# Reshaping an antibody against a Geobacter phage protein

Let's begin with the surface our antibody covers: a pair of strands, the turn between them and a neighboring loop, all rich in charged side chains. It belongs to a phage protein from an unclassified Geobacter.

Here is the target: MDLLSQDNVDQFRAAMRSVTDTFHKSPVTLRRASGEEIDLLAGLKPDDQEDYSVVHGERYVRDAHSEMVERWVVSFNRDYLAAQGLMDPETGEPLINPDDWIVIKGKRFAIIELTDRGLFRGIPILLKLIVQR

And here is the starting antibody Fv: VH: DVQLQESGPSLVKPSQTLSLTCSVTGDSVSLKSLSWIRKFPGNRLEYMGYVFSDGETSYNPSLKSRISITRDTSKNQYYLDLNSVTTEDTATYYCANLSNGYWGQGTLVTVSA VL: DIVLTQSPATLSVTPGNSVSLSCRASQSVRKYLHWYQQKSHESPRLLIKYARTLQSGIPSRFSGSGSGTDFTLSINSVETEDFGMYFCQQNLGGPPTFGGGTKLEIK

Co-folded model of the target and the binder:
């Protein structure tokens, strides 16, 4: 193992944690189907493009009269989630189920996408959720 | 610190409705989701249901036809109603916030003729 | 419903010795397995969340391990205040369910 490489990863993780602690201040709640609610601080950005990505060659079209879709991009630092007990330390798997909900400003959103972001030397630093109601 | 305390009758007759109150104290803590759990003779625990912070409920399917959980945010109180009880509903009833691991002390309710 | 089977039902131990308590799930609960302690005349107390995360204020002699279907709560050097009932609980799928408990008693 390259000890200098590991030290660089650890330094980057600490720097990113400091940045996200400064800017991830939006209160959200992880609501489990089992009744647990966990209050968290997230990076929160509206997904106001409303242009749902083309999936399987189909274009997603929004009709203001027949479809009201509200979407958010919810971001967490992975080390922050680990400190909340929401990361499996052995596998790096987030302890967030597809059937869980994110509550934002009193509204319940389904999790439709969960992806790793902010890779450094192949190690993801951020977790991003796309949530929709 | 948050404290939870169950109150209600200790004896209920079969076919009646079991009604319990959970009082939440802890001054600076806003109301959160609350669960009702019961412990039968022999130490078997059963999740009954919960109410979320926004008032939405979820019930154990085994009890869904008989259970109602409500709250009064102005009094920091939560209520359990279990209809049409039988002797098999004899148990110690707890209110709990499972997210933070806070439990009340429990109240024994006996269903007997 | 996901059935949690705890064993043994009763475990007798001399203070100072170490013990392990088992909880087995009828289907995978991944890491969504939590441990509670309930001493006589006290409320249940959360010890471990998500299989291994020790809760604030819980002594470090308590630890958890496992994933999927097979989980263990370990108590290193049992103290007299540790005697009581221990329950596992899952909250991955369906209604939350609890194990039948293990009674830890003085030998």
């Amino acid at each position: 193992m390259d000890l200098l490489s590991q030290d660089n990863v650890d330094q980057f993780r600490a720097a990113m944690r400091s940045v996200t602690d400064t800017f991830h201040k939006s209160p959200v709640t992880l609501r489990r189907a089992s009744g647990e609610e966990i209050d968290l601080l997230a990076g929160l950005k509206p997904d106001d493009q409303e242009d749902y990505s083309v999936v399987h060659g189909e274009r997603y079209v929004r009709d203001a009269h027949s479809e009201m879709v509200e979407r958010w991009v919810v971001s967490f630092n992975r080390d922050y989630l680990a400190a909340q007990g929401l990361m499996d330390p052995e596998t790096g798997e987030p302890l967030i189920n597809p059937d869980d909900w994110i509550v934002i400003k009193g509204k319940r959103f389904a999790i439709i996408e969960l992806t790793d972001r902010g890779l450094f030397r192949g190690i993801p630093i951020l977790l991003k959720l796309i949530v929709q109601r | 610190d948050v404290q939870l305390q169950e109150s209600g009758p200790s004896l209920v007759k079969p076919s009646q409705t079991l009604s319990l109150t959970c009082s939440v104290t802890g001054d600076s803590v806003s109301l959160k989701s609350l669960s009702w759990i019961r412990k039968f003779p022999g130490n078997r625990l059963e999740y009954m249901g919960y109410v979320f912070s926004d008032g939405e409920t979820s019930y154990n399917p085994s009890l869904k036809s008989r259970i109602s959980i409500t709250r009064d945010t102005s009094k920091n109180q939560y209520y359990l109603d279990l209809n049409s009880v039988t002797t098999e509903d004899t148990a110690t009833y707890y209110c709990a916030n499972l997210s933070n691991g806070y439990w009340g002390q429990g109240t024994l309710v006996t269903v007997s003729a | 419903d996901i059935v949690l089977t705890q064993s043994p039902a009763t475990l007798s131990v001399t203070p100072g010795n170490s013990v392990s308590l088992s909880c087995r799930a009828s289907q995978s609960v991944r890491k969504y397995l939590h441990w509670y302690q309930q001493k006589s005349h006290e409320s249940p107390r959360l010890l471990i969340k998500y299989a291994r995360t020790l809760q604030s204020g819980i002594p470090s002699r308590f630890s958890g391990s496992g994933s999927g279907t097979d989980f263990t709560l370990s108590i290193n050097s049992v103290e007299t205040e540790d005697f009581g009932m221990y329950f596992c609980q899952q909250n991955l799928g369906g209604p939350p369910t609890f194990g039948g408990g293990t009674k830890l008693e003085i030998k």

Nothing has been assayed; every structure and every effect on binding is a model's prediction. H: and L: mark the antibody's heavy and light chains, each numbered sequentially, while target residues have no prefix. We compare each mutant with the parent, the best design so far.

## 1. H:F52M, H:E56I and L:R52S

Together, these changes are predicted to diminish binding. In the parent, H:F52 in CDR-H2 rests on R31, G35 and E37, H:E56 pairs with R108, and L:R52 in CDR-L2 touches P89 and pairs with E90. The mutant has no reliable pose, and we cannot single out a cause.

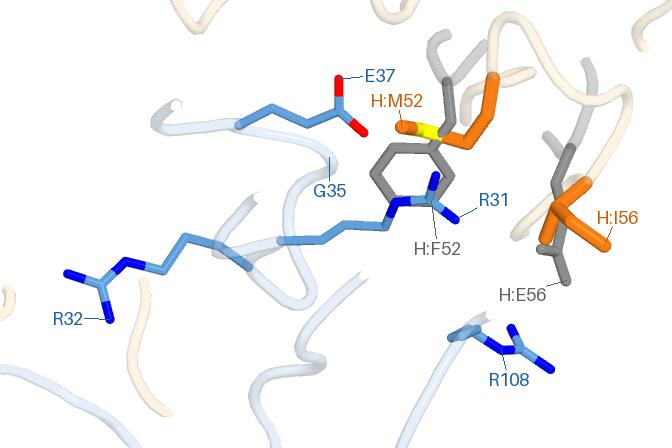
H:F52M and H:E56I near R31, G35, E37 and R108, with old side chains gray, new ones orange and target residues blue. Throughout, dashed lines are the polar contacts of just the one model drawn; some don't hold up in repeat predictions, and the text doesn't count them.

## 2. H:F52D

H:F52D alone is disfavored by the calculation. A ring lying over G35 becomes a short acid near E37, and the docking turns uncertain. Lost packing and charge repulsion are both plausible reasons.

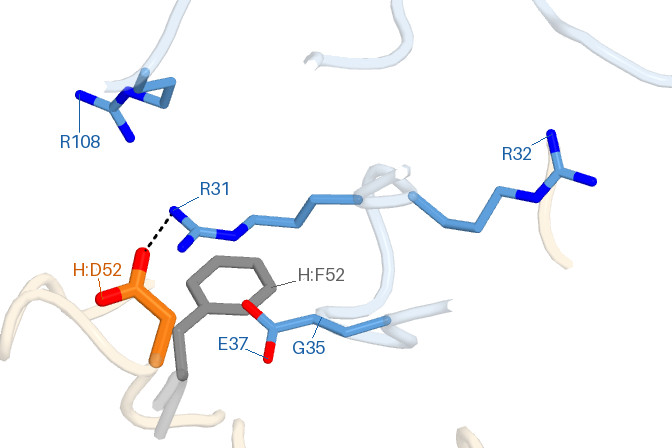
H:F52D beside R31, G35 and E37.

## 3. H:E56S

With H:E56S, the antibody is predicted to bind more weakly. Serine cannot keep the salt bridge to R108, but without a trustworthy pose we cannot tell whether charge, size or loop shape matters here.

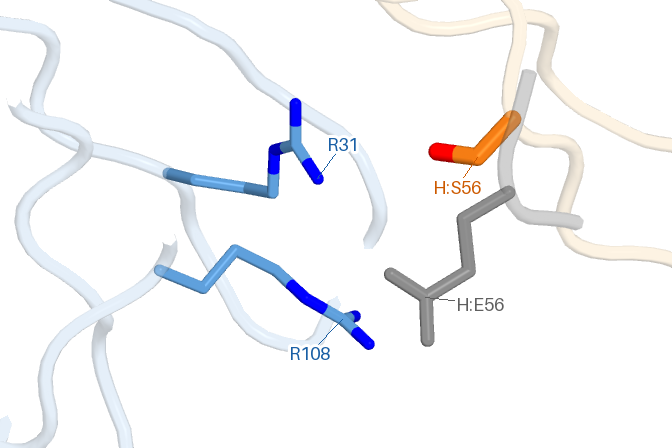
H:E56S with R31 and R108.

## 4. L:R30H

The calculation disfavors L:R30H, in CDR-L1. The arginine forms a salt bridge with E93; histidine, shorter and mostly neutral, is probably a poor substitute. Its own contacts remain unresolved.

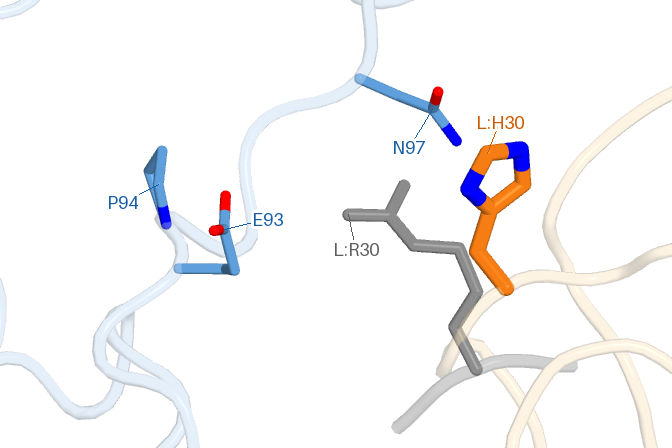
L:R30H near E93, P94 and N97.

## 5. H:S33R, H:F52E and H:S53R

This trio is predicted to diminish binding. All three original residues meet E37: H:S33, in CDR-H1, and H:F52 by packing, H:S53 by hydrogen bonds. Arginines might complement that acid, but perhaps crowd it, and the ring is gone too. No dependable pose emerges.

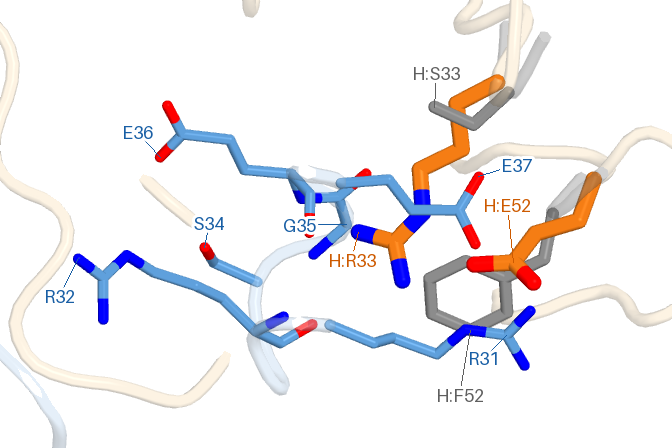
H:S33R and H:F52E, laid onto the parent's pose, around R31, G35 and E37.

## 6. H:D54Q, H:E56D and L:K49R

Weaker binding is predicted for this combination. It alters three salt bridges: H:D54 to R31, H:E56 to R108, and framework residue L:K49 to E36. One change removes a charge and two alter its reach, but the uncertain docking leaves their roles open.

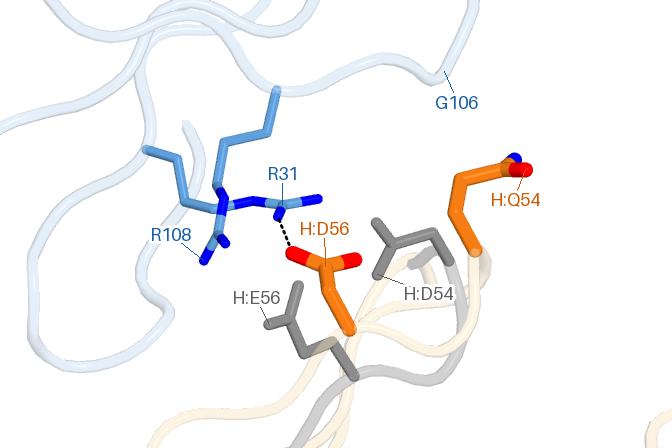
H:D54Q and H:E56D near R31 and R108.

## 7. H:S53T, H:E56V and L:R52S

The calculation disfavors these three together. They add a methyl group where H:S53 hydrogen-bonds to E37, and remove the charges facing R108 and E90. The model cannot place this mutant firmly, so we keep the starting design.

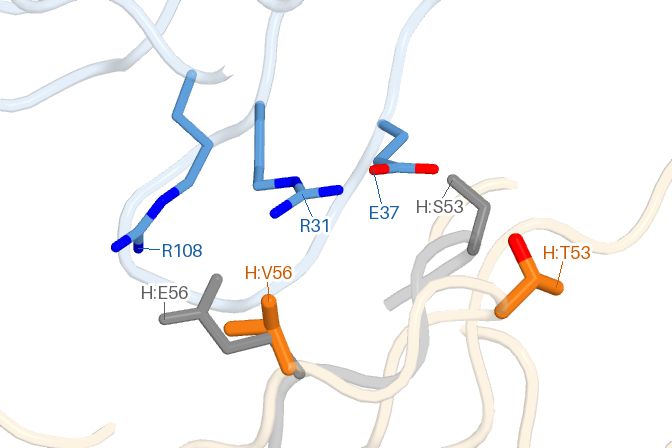
H:S53T and H:E56V with R31, E37 and R108.

## 8. L:K31A

L:K31A, in CDR-L1, is predicted to boost binding. The lysine packs against D88 and forms salt bridges with D88 and E90; alanine only grazes D88 and L95. L:N91 also loses its packing on S34. These contacts don't explain the gain, although exposed salt bridges often contribute little, since water competes for both partners. This mutant becomes the parent.

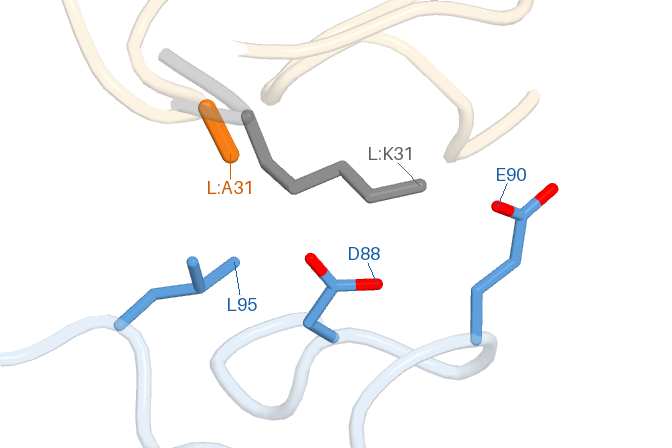
L:K31A beside D88, E90 and L95.

## 9. H:F52Y, H:S99P and L:R52K

This mutant is predicted to bind more weakly. In our new parent, H:S99 in CDR-H3 hydrogen-bonds to the backbone of E37, and L:R52 pairs with both D88 and E90. Proline lacks serine's hydrogen-bond donors, lysine has less reach than arginine, and tyrosine adds a hydroxyl to the ring over G35. Any could matter; the pose is too uncertain to say.

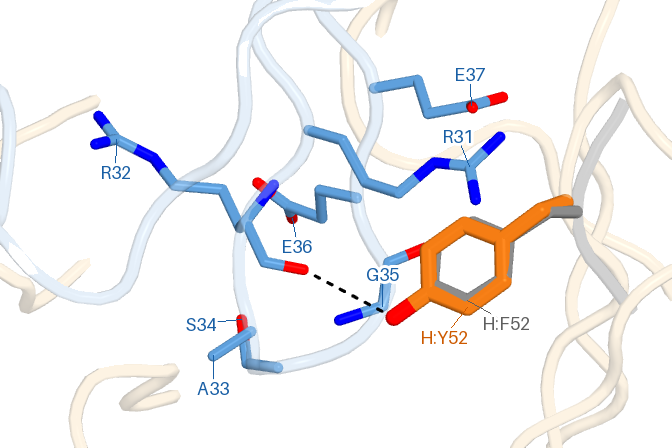
H:F52Y over R31, G35 and E37.

## 10. H:S33L, H:S53H and H:E56Q

Here the changes are predicted to diminish binding sharply. Both serines hydrogen-bond to E37 in the parent, while H:E56 pairs with R31 and R108. No convincing complex forms in the model. Bulk around E37 is a reasonable suspect, though the acid is removed at the same time.

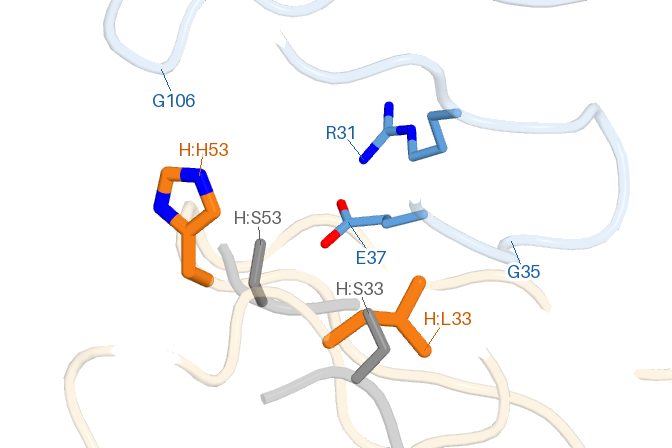
H:S33L and H:S53H near R31, G35 and E37.

## 11. H:E56V and L:G93N

This pair is favored by the calculation. Valine gives up both salt bridges and just brushes R31 and R108, while L:93, in CDR-L3, makes no lasting contact before or after. Elsewhere, H:Y50 gains packing on A33, L:A31 settles against L95, and L:Y32 gains a hydrogen bond to the L95 backbone. H:S33 loses packing and H:S53 a hydrogen bond, both with E37.

So the acid at H:56 is dispensable here, despite the serine result. The interface may be reseating, but neither change can take sole credit. We carry both forward.

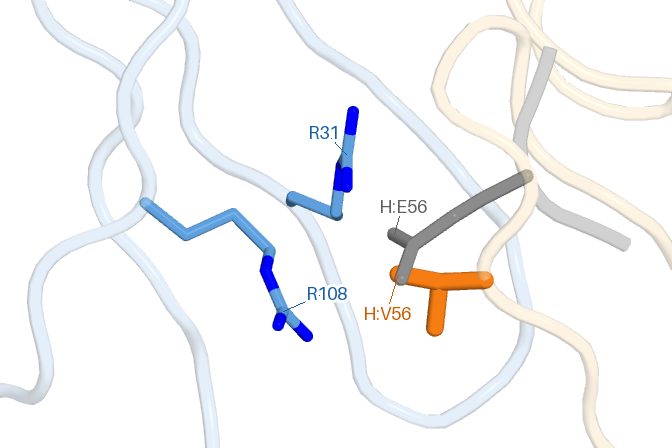
H:E56V facing R31 and R108.

## 12. H:F52W and H:D54F

With these two changes, the antibody is predicted to bind far more weakly. The ring over G35 grows, and a second ring replaces the acid paired with R31. Crowding and the lost salt bridge could both contribute, but there is no credible pose to check.

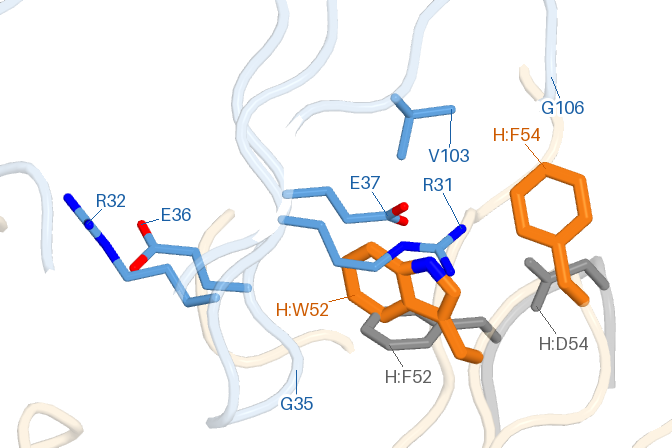
H:F52W and H:D54F, laid onto the parent's pose, near R31, G35 and E37.

## 13. L:R52S, L:T53N and L:P96V

These changes are predicted to boost binding. L:T53, in CDR-L2, scarcely reaches G85, whereas asparagine packs against it and hydrogen-bonds to its backbone. L:R52 by now only packs on P89, so serine sacrifices no salt bridge and retains a faint touch. In CDR-L3, valine loosens proline's contact with S34. Meanwhile, L:A31 gains packing on D88, and L:S67 a hydrogen bond to it.

A closer fit along this target loop may explain the gain, though no change is isolated. All three enter the parent.

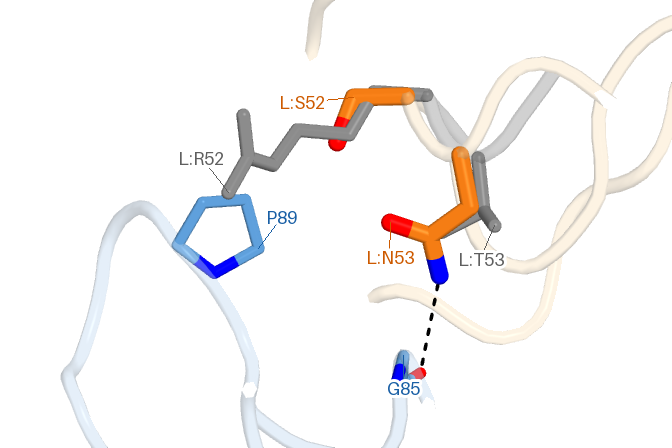
L:R52S and L:T53N beside G85 and P89.

## 14. H:S28P, H:T57S and L:L92V

Predicted binding is essentially unchanged by this set. Neither heavy-chain position, in CDR-H1 and CDR-H2, holds a steady target contact before or after. In CDR-L3, light contact with N97 becomes a hydrogen bond from the backbone of L:V92, with no evident net benefit. The parent stays.

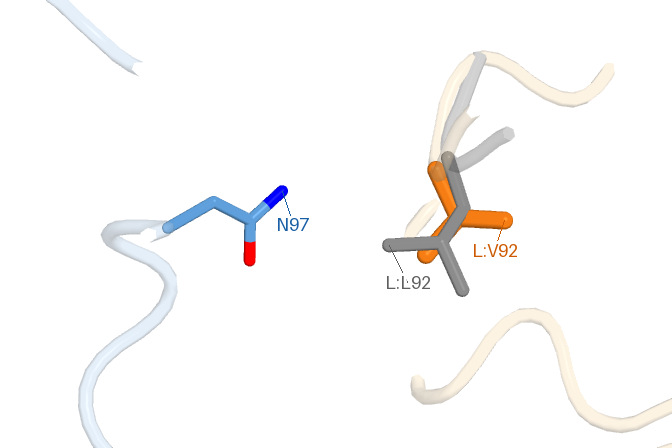
L:L92V next to N97.

## What this target wants

Our best design is mutant 13, carrying H:E56V, L:K31A, L:R52S, L:T53N, L:G93N and L:P96V. It is predicted to bind far more tightly than the start, with moderate confidence in the interface.

Its sequences are: VH: DVQLQESGPSLVKPSQTLSLTCSVTGDSVSLKSLSWIRKFPGNRLEYMGYVFSDGVTSYNPSLKSRISITRDTSKNQYYLDLNSVTTEDTATYYCANLSNGYWGQGTLVTVSA VL: DIVLTQSPATLSVTPGNSVSLSCRASQSVRAYLHWYQQKSHESPRLLIKYASNLQSGIPSRFSGSGSGTDFTLSINSVETEDFGMYFCQQNLNGPVTFGGGTKLEIK

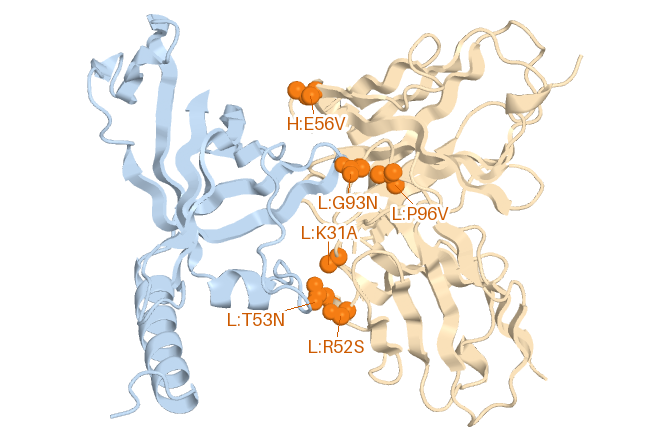
The final complex, with the target pale blue, the antibody pale orange and changed side chains as orange spheres.

The predictions favor an aromatic core. H:Y50 and H:F52 cover the turn around G35, while L:Y32 and L:Y50 meet R32 and L95. Three salt bridges persist: H:K32 to D39, H:D54 to R31 and L:K49 to E36. Hydrogen bonds from H:S33, H:S99 and L:N91 complete the hold on the turn and adjoining strand. Much of this rests on modelled contacts rather than individual changes.

Along the G85–N97 loop, the calculation favors alanine over lysine at L:31 and arginine over histidine at L:30, which finally hydrogen-bonds to N97. Serine at L:52 with asparagine at L:53, and valine at H:56, are favored only as parts of combinations.

The predictions argue against replacing H:F52, enlarging the serines near E37, or removing the acid at H:54, although the last two are only tried alongside other changes. And they give us no reason to pair every charge on this surface: each step forward removes a charged side chain.